The target was a helix-turn-helix transcriptional regulator from Pediococcus, a member of a broad class of DNA-binding proteins. Its site was a largely helical surface of aromatic and aliphatic side chains mixed with charged ones.

Target sequence: MVISQEQLGQELQNAMARQDITAKELAYRLGLKSVSTISMWTRGERQVTEARLYDLCRVLDDWRFRFKVASYIAGIDLLGDNEYQDNVLAQHNRVLKEESERKQVDPIYYDVISRGATDDEQVIMEHDKESFEEIQAEISEWVTGKEQILCKQTI

Starting minibinder, 65 residues: SSREYEIRLLKFLARAIKFFAENMDDPEAVEFFKKVVEKTGGGKLPSEEELEELEKELEELEKKH

Predicted starting complex, target first:
């Protein structure tokens, strides 16, 4: 799955909200002549050049945005919707859920593979789905949990 | 199998993306990430040998940071 220009625009808007930075202040820090450039980016109406993506990452200094920009440049969405979990415990519970779901298909999958029955498309596809969802959940917990604990946990 | 390779590649990409996100101001990290994008983009997958080399390079970069 890839991140669209529209999705990247939404990620920019979300990052601005998390960092409490207005479009006016962001445009000023970037040296833009017009605030409308920010609005076009957040709505996905204009492509953000790679150089401007780096500038946005530096100015916003938002960990989730940096990860999404890197994913956008790489052409793969590793976090998907998992970034919407709002606390470490909820992130961990999602990881446990996805691990459990992958473990439910493991015995059947490895039996199929060990017998060379790779034409059992349903078993293969289900294991791939659960494995990828587990990876996404782990990445989300890793990114959001460490950020909350290491950078912002003073209370 | 090709599925095993795809999972290995995804795990490598997750590591590389995290490293780049953490080190965007480091020119060495930027250059490595550009190489990763080049080798994994355009519809061609790196060979197992190329992936192994990329993994080793990332490991060395991680040791520096």
């Amino acid at each position: 799955m890839v991140i669209s220009q529209e999705q990247l625009g939404q990620e920019l808007q979300n990052a601005m909200a998390r960092q409490d930075i207005t479009a006016k202040e962001l445009a000023y820090r970037l040296g833009l002549k017009s605030v409308s450039t920010i609005s076009m980016w957040t709505r996905g109406e204009r492509q953000v050049t790679e150089a401007r993506l780096y500038d946005l990452c530096r100015v916003l200094d938002d960990w989730r945005f940096r990860f999404k920009v890197a994913s956008y440049i790489a052409g793969i969405d590793l976090l998907g919707d998992n970034e919407y979990q709002d606390n470490v415990l909820a992130q961990h519970n999602r990881v446990l859920k996805e691990e459990s779901e992958r473990k439910q298909v493991d015995p059947i999958y490895y039996d199929v593979i060990s017998r060379g029955a790779t034409d059992d498309e349903q078993v293969i596809m289900e294991h791939d789905k659960e494995s990828f969802e587990e990876i996404q959940a782990e990445i989300s917990e890793w990114v959001t949990g460490k950020e909350q604990i290491l950078c912002k946990q003073t209370i | 199998s090709s599925r095993e390779y795809e999972i290995r590649l995804l795990k490598f990409l997750a590591r590389a993306i995290k490293f780049f996100a953490e080190n965007m101001d480091d020119p060495e990290a930027v250059e490595f990430f550009k190489k990763v994008v080049e080798k994994t983009g355009g519809g061609k997958l790196p060979s197992e040998e190329e992936l192994e080399e990329l993994e080793k390079e990332l490991e060395e970069l991680e040791k520096k940071h």

Binder helix 1 laid Leu10, Ala14, Ile17 and Phe20 against target residues including Phe132, Ile139, Phe67 and Tyr54. Met24, in the following loop, met target Cys57 and Arg66, while Phe33 and Val37 of helix 2 covered target Ala70, Ile73 and Ala74. All structures and binding effects described here were computed, and none was measured in an experiment.

The first variant combined F20M, F32Y and K34H, and was predicted to bind far better than the start. Flexible Met20 kept the phenylalanine's contacts with target Tyr54 and Ala70. In helix 2, His34 formed a hydrogen bond to target Glu50 where lysine had no lasting partner, and position 32 stayed off the interface. The new bond or an easier fit at position 20 may have helped, but the swaps were not separated. This became the working design.

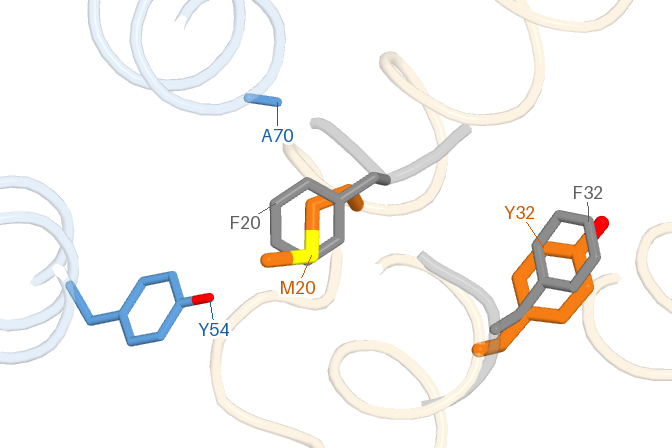
F20M and F32Y with target Tyr54 and Ala70, showing old side chains in gray, new ones in orange and target residues in blue. Dashes in these pictures mark polar contacts in a single prediction; a bond that most other predictions lack is treated as absent in the text.

With L10I, M20F and V37I, the next variant ranked far lower than the working design and was discarded. Each position kept its target partners: Phe132 and Ile135 for 10, Tyr54 and Ala70 for 20, and Ile73 and Ala74 for 37. Elsewhere, binder Ile17 left target Ser71 and binder Ala21 left target Trp63, suggesting that even these hydrophobic exchanges altered the seating of helix 1.

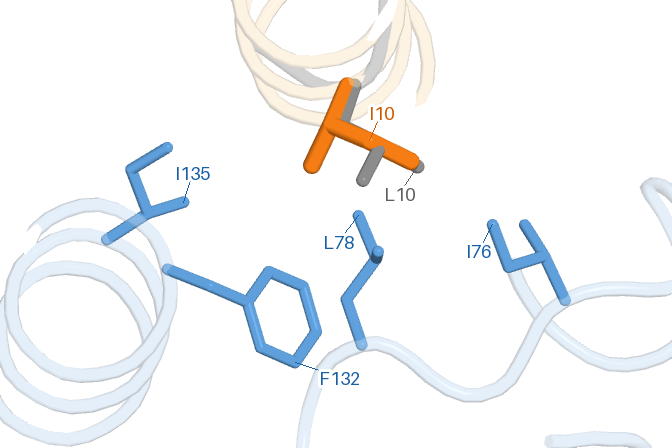
L10I near target Phe132 and Ile135, with the old binder laid onto the new pose.

Together, R3A, I17V and V30I were predicted to impair binding greatly. In helix 1, Ala3 touched target Tyr109 but lost arginine's hydrogen bond to Ser131, and the shorter Val17 no longer reached target Ala74. In helix 2, Ile30 only grazed target Tyr54, against which valine had rested. Any of these losses could have mattered, and none of the swaps was kept.

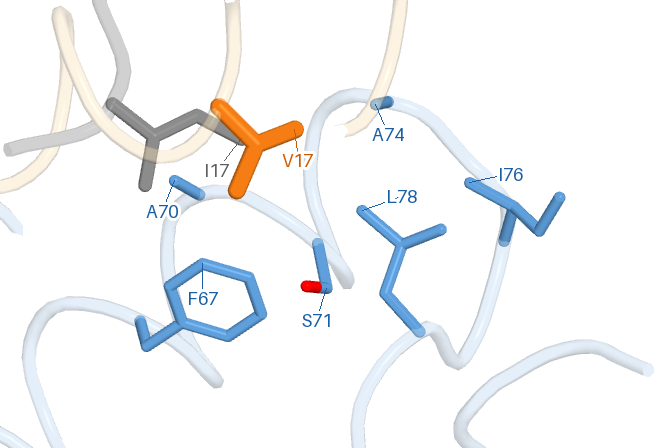
I17V among target Phe67, Ala70, Ser71, Ala74 and Leu78.

A variant carrying L10K and V37K was predicted to bind more tightly, and became the working design. Lys10 stayed on target Phe132 but released Ile135, while Lys37 stayed on target Ile73 but released Ala74. Lysine can serve on such surfaces because its charge sits at the end of a long hydrocarbon stem. The gain may have arisen further along helix 1, where Lys18 now reached target Phe67 and Ile139, and Glu22 reached target Trp142.

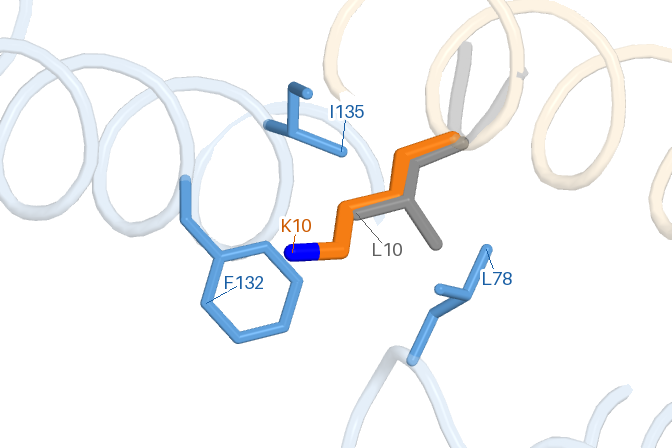
L10K near target Leu78, Phe132 and Ile135, with the old binder laid onto the new pose.

The single reversal K10L ranked far lower. Lysine had lain against target Phe132, but with leucine the binder could not be placed reliably. Lys10 was therefore retained, although the contacts did not explain so large an effect: leucine had been accommodated earlier, when position 37 was valine.

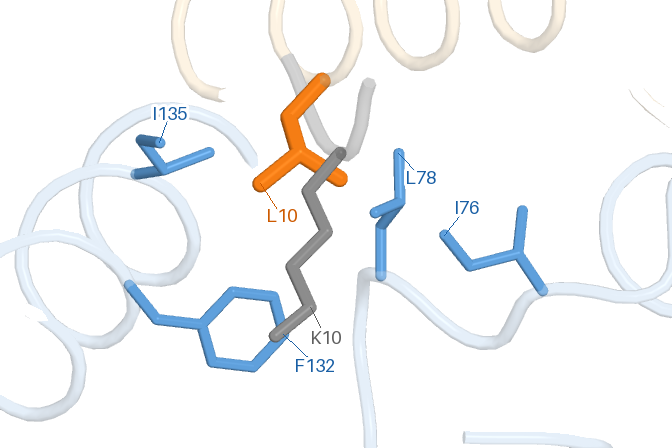
K10L with target Ile76, Leu78, Phe132 and Ile135.

Introducing M20Y, F33W and K37Y gave a variant predicted to bind far more weakly. The replaced residues had covered target Tyr54, Ala70, Ile73 and Ala74, and no dependable binding arrangement emerged for their successors. Several larger aromatic side chains may have overcrowded this patch.

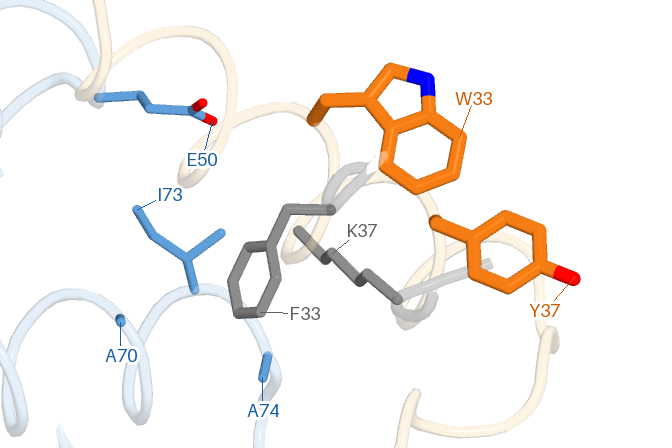
F33W and K37Y near target Ala70, Ile73 and Ala74, with the variant laid onto the earlier pose.

The loop swap M24E was predicted to impair binding severely. In the working design, Met24 nestled among target Tyr54, Cys57, Arg66 and Val69, whereas the glutamate variant had no well-defined position. A nearby arginine might seem to invite an acid, but taking a carboxylate out of water is costly, and this spot probably depended on nonpolar packing.

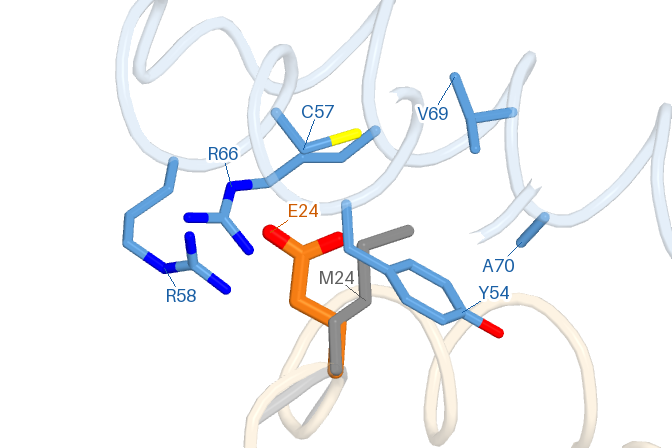
M24E among target Tyr54, Cys57, Arg66 and Val69, with the variant laid onto the earlier pose.

At the same position, M24W ranked far below the working design. Again the modelled complex was too uncertain to yield contacts. Hydrophobicity alone was apparently insufficient, perhaps because a rigid indole could not follow the contour that methionine occupied between target Tyr54 and Arg66. Met24 stayed.

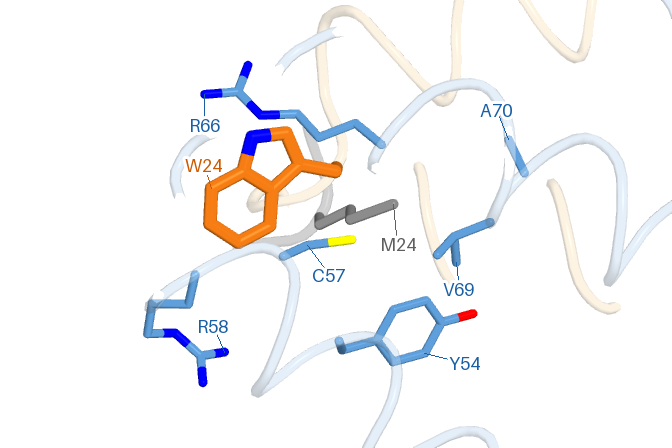
M24W with target Tyr54, Cys57, Arg58, Arg66 and Val69.

The variant pairing A21R with D25Q was predicted to bind far worse. Ala21, late in helix 1, had sat against target Arg66 and hydrogen-bonded to it through the backbone, while Asp25 in the loop had formed a salt bridge with target Arg58. The variant found no trustworthy placement. Adding a bulky cation and removing an anion beside these arginines could each have been unfavorable.

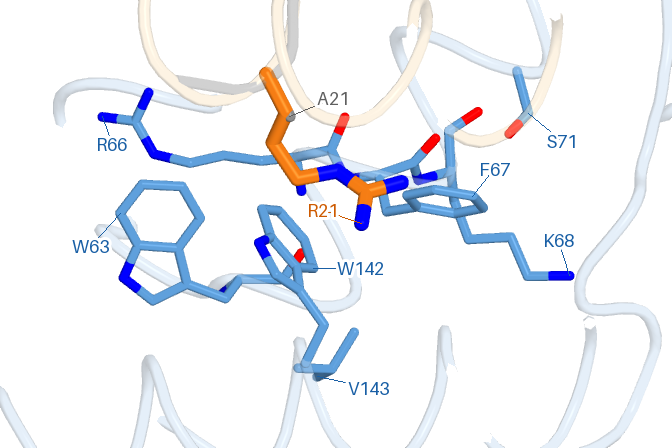
A21R near target Trp63, Arg66 and Phe67, with the variant laid onto the earlier pose.

Reversing position 37 with K37V left predicted binding about the same. Valine touched target Ala74 as well as Ile73, while binder Arg3 lost its salt bridge to target Asp128 and binder Lys18 left target Ile139. The working design kept Lys37, but the comparison pointed to L10K as the useful half of the earlier lysine pair.

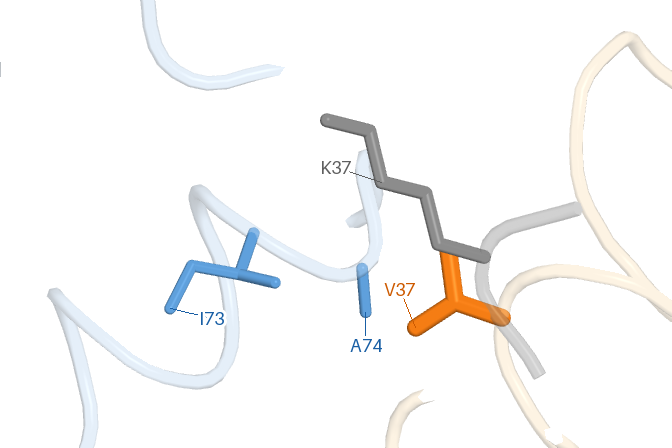
K37V beside target Ile73 and Ala74.

Combining I7V with H34K produced a variant that ranked far lower. In helix 1, Ile7 had only brushed target His127, Asp128 and Ser131, and valine settled against Asp128, which lost its salt bridge with binder Arg3. Lys34 scarcely reached target Glu50, giving up histidine's hydrogen bond and packing. Neither swap could be blamed alone, but opposite charges evidently did not guarantee a salt bridge.

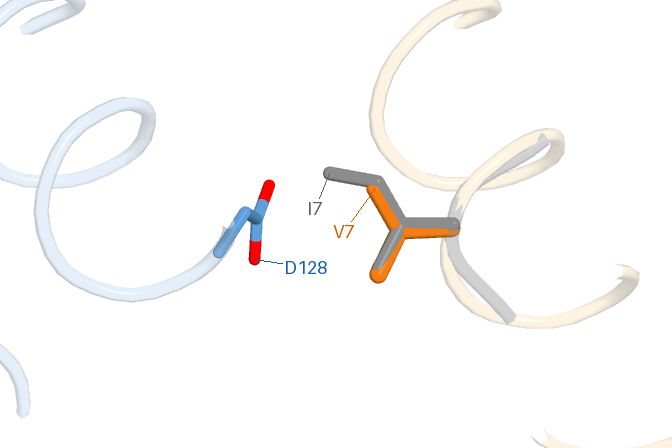
I7V beside target Asp128, with the old binder laid onto the new pose.

Next came K18F, F33Y and K37V, which together were predicted to weaken binding greatly. Lys18 had lain across target Phe67, Ile139 and Trp142, and Phe33 across target Ala70, Ile73 and Ala74; the new contacts could not be assigned. Since K37V alone had been neutral, suspicion fell on the ring at 18 or on the hydroxyl brought to a nonpolar patch at 33.

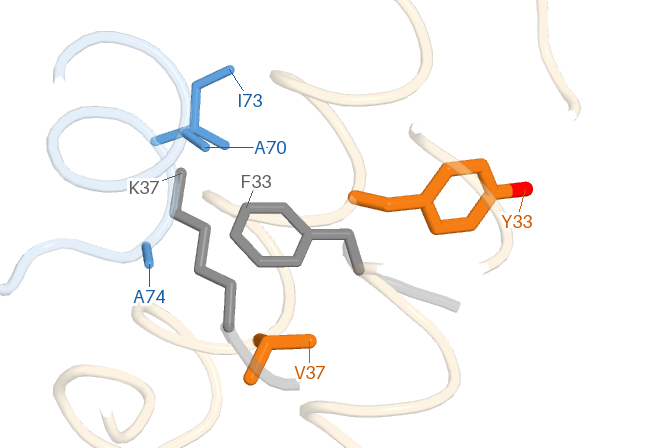
F33Y and K37V near target Ala70, Ile73 and Ala74, with the variant laid onto the earlier pose.

A variant with E4F, K18F and E22G, all in helix 1, was predicted to bind worse. Phe4 found no steady partner where glutamate had made only glancing contact. Phe18 kept target Trp142 but traded Phe67 and Ile139 for Trp63, Lys146 and Leu150. Gly22 surrendered glutamate's salt bridge to target Lys146 and nearly all its contact with those tryptophans. Glycine also tends to destabilize helices, which may have added to the cost.

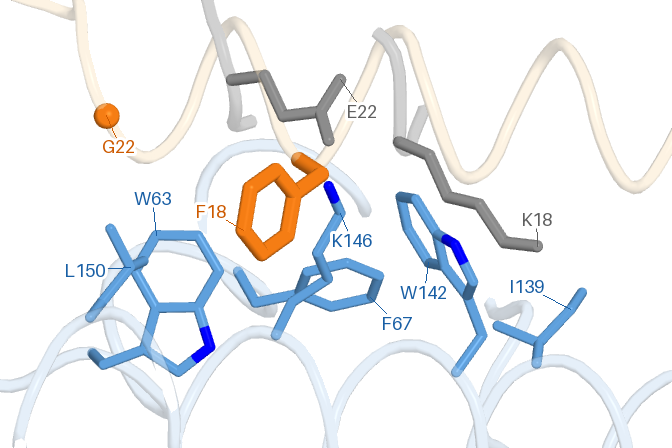
K18F and E22G with target Trp63, Phe67, Ile139, Trp142 and Lys146.

When A21Y and M24W were made together, the variant ranked far lower. Alanine and methionine had both fitted against target Arg66, and with large rings in their places the binder's position was unresolved. M24W had already been damaging by itself, so little could be concluded about Tyr21 except that it offered no rescue.

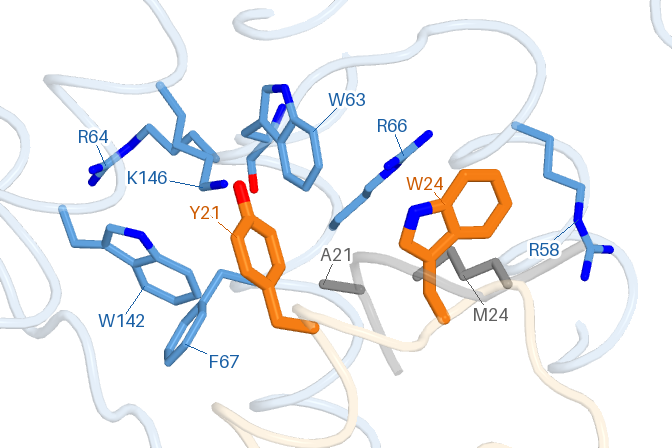
A21Y and M24W near target Arg58, Trp63, Arg66 and Phe67.

The swaps K18H and F33L were predicted to make binding much weaker. His18 touched target Trp63 and Trp142 but lacked lysine's contacts with Phe67 and Ile139, and Leu33 held target Ala70 and Ile73 without Ala74. Binder Glu22 also lost its packing against target Trp142 and Lys146. A new salt bridge from binder Lys10 to target Asp128, replacing that from Arg3, apparently did not compensate.

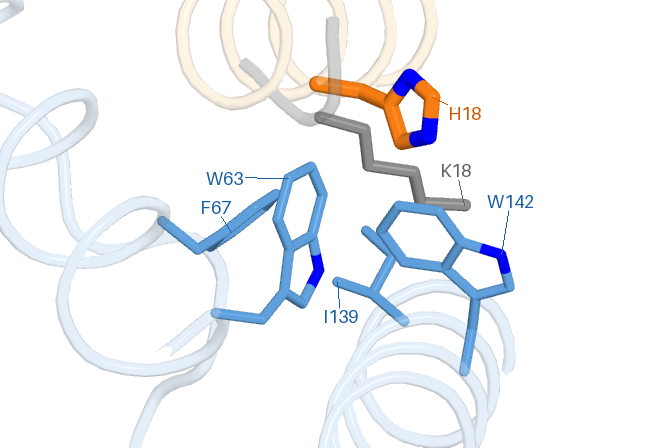
K18H among target Trp63, Phe67, Ile139 and Trp142.

With I7T and D25I, the binder was predicted to bind far worse. Thr7 turned isoleucine's faint contact into a hydrogen bond with target Asp128, but binder Arg3 lost its salt bridge to that residue. Ile25 leaned on target Arg58 without pairing with its charge as aspartate had. The lost ion pairs plausibly outweighed the new bond.

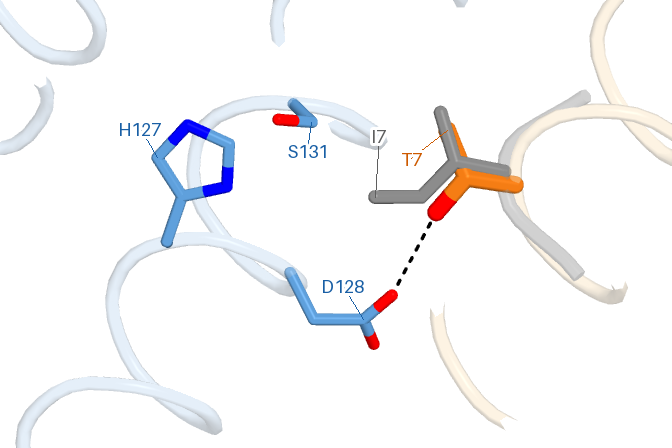
I7T with target His127, Asp128 and Ser131.

The helix 2 swap V30L ranked far lower, and valine was kept. Both side chains rested on target Tyr54, so the local contact did not explain the result. Farther away, binder Arg3 lost its contact with target Tyr109 and its salt bridge to Asp128, and binder Lys18 left target Ile139. The longer leucine may have shifted the whole binder.

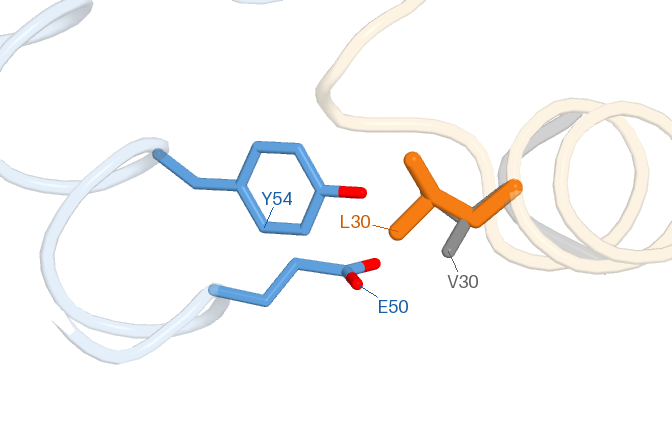
V30L near target Glu50 and Tyr54.

On its own, D25N was predicted to impair binding sharply. Aspartate had paired with target Arg58, whereas the asparagine variant had no reliable bound arrangement. Because asparagine preserves size while removing charge, this swap suggested that the negative charge itself mattered, in keeping with the earlier variants containing Gln25 and Ile25.

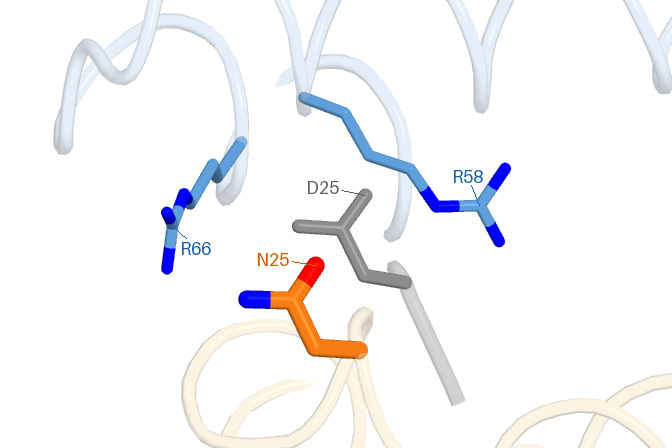
D25N beside target Arg58 and Arg66.

The variant carrying E4P ranked higher and became the working design. Glutamate had only skimmed target Tyr109 and Ile113, and proline only skimmed Tyr109, so contacts did not account for the gain. Proline is often tolerated in the first turn of a helix, and here it may have steadied the start of helix 1.

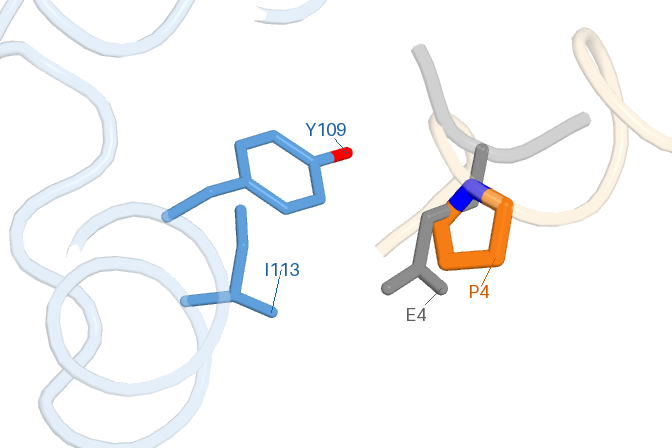
E4P near target Tyr109 and Ile113.

This design was the best overall and was predicted to bind far better than the start. It carried E4P, L10K, F20M, F32Y, K34H and V37K.

Final sequence: SSRPYEIRLKKFLARAIKFMAENMDDPEAVEYFHKVKEKTGGGKLPSEEELEELEKELEELEKKH

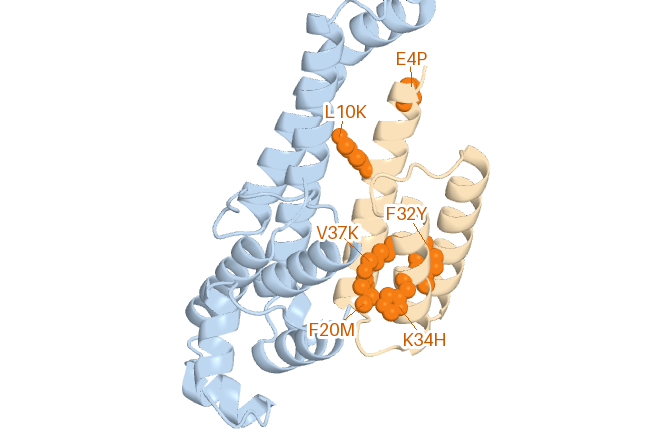
The final complex, with the target pale blue, the binder pale orange and side chains that differ from the start as orange spheres.

The predictions favored a closely fitted nonpolar center, with binder Ile17, Met20, Met24, Val30 and Phe33 covering the target around Tyr54, Phe67, Ala70 and Ile73, and a small Ala21 beside target Arg66. Around it they favored matched polar pairs, binder to target: Asp25 to Arg58, Glu22 to Lys146, Arg3 to Asp128 and His34 to Glu50. Long lysines suited binder positions 10 and 18, proline suited 4, and either lysine or valine served at 37. Single swaps supported Pro4, Lys10, Met24, Asp25 and Val30, while the other preferences rested on contacts and combined swaps. The predictions disfavored an acid or a bulky ring at 24, loss of the charge at 25, larger side chains at 30 and, less certainly, added aromatic bulk across the center of the interface.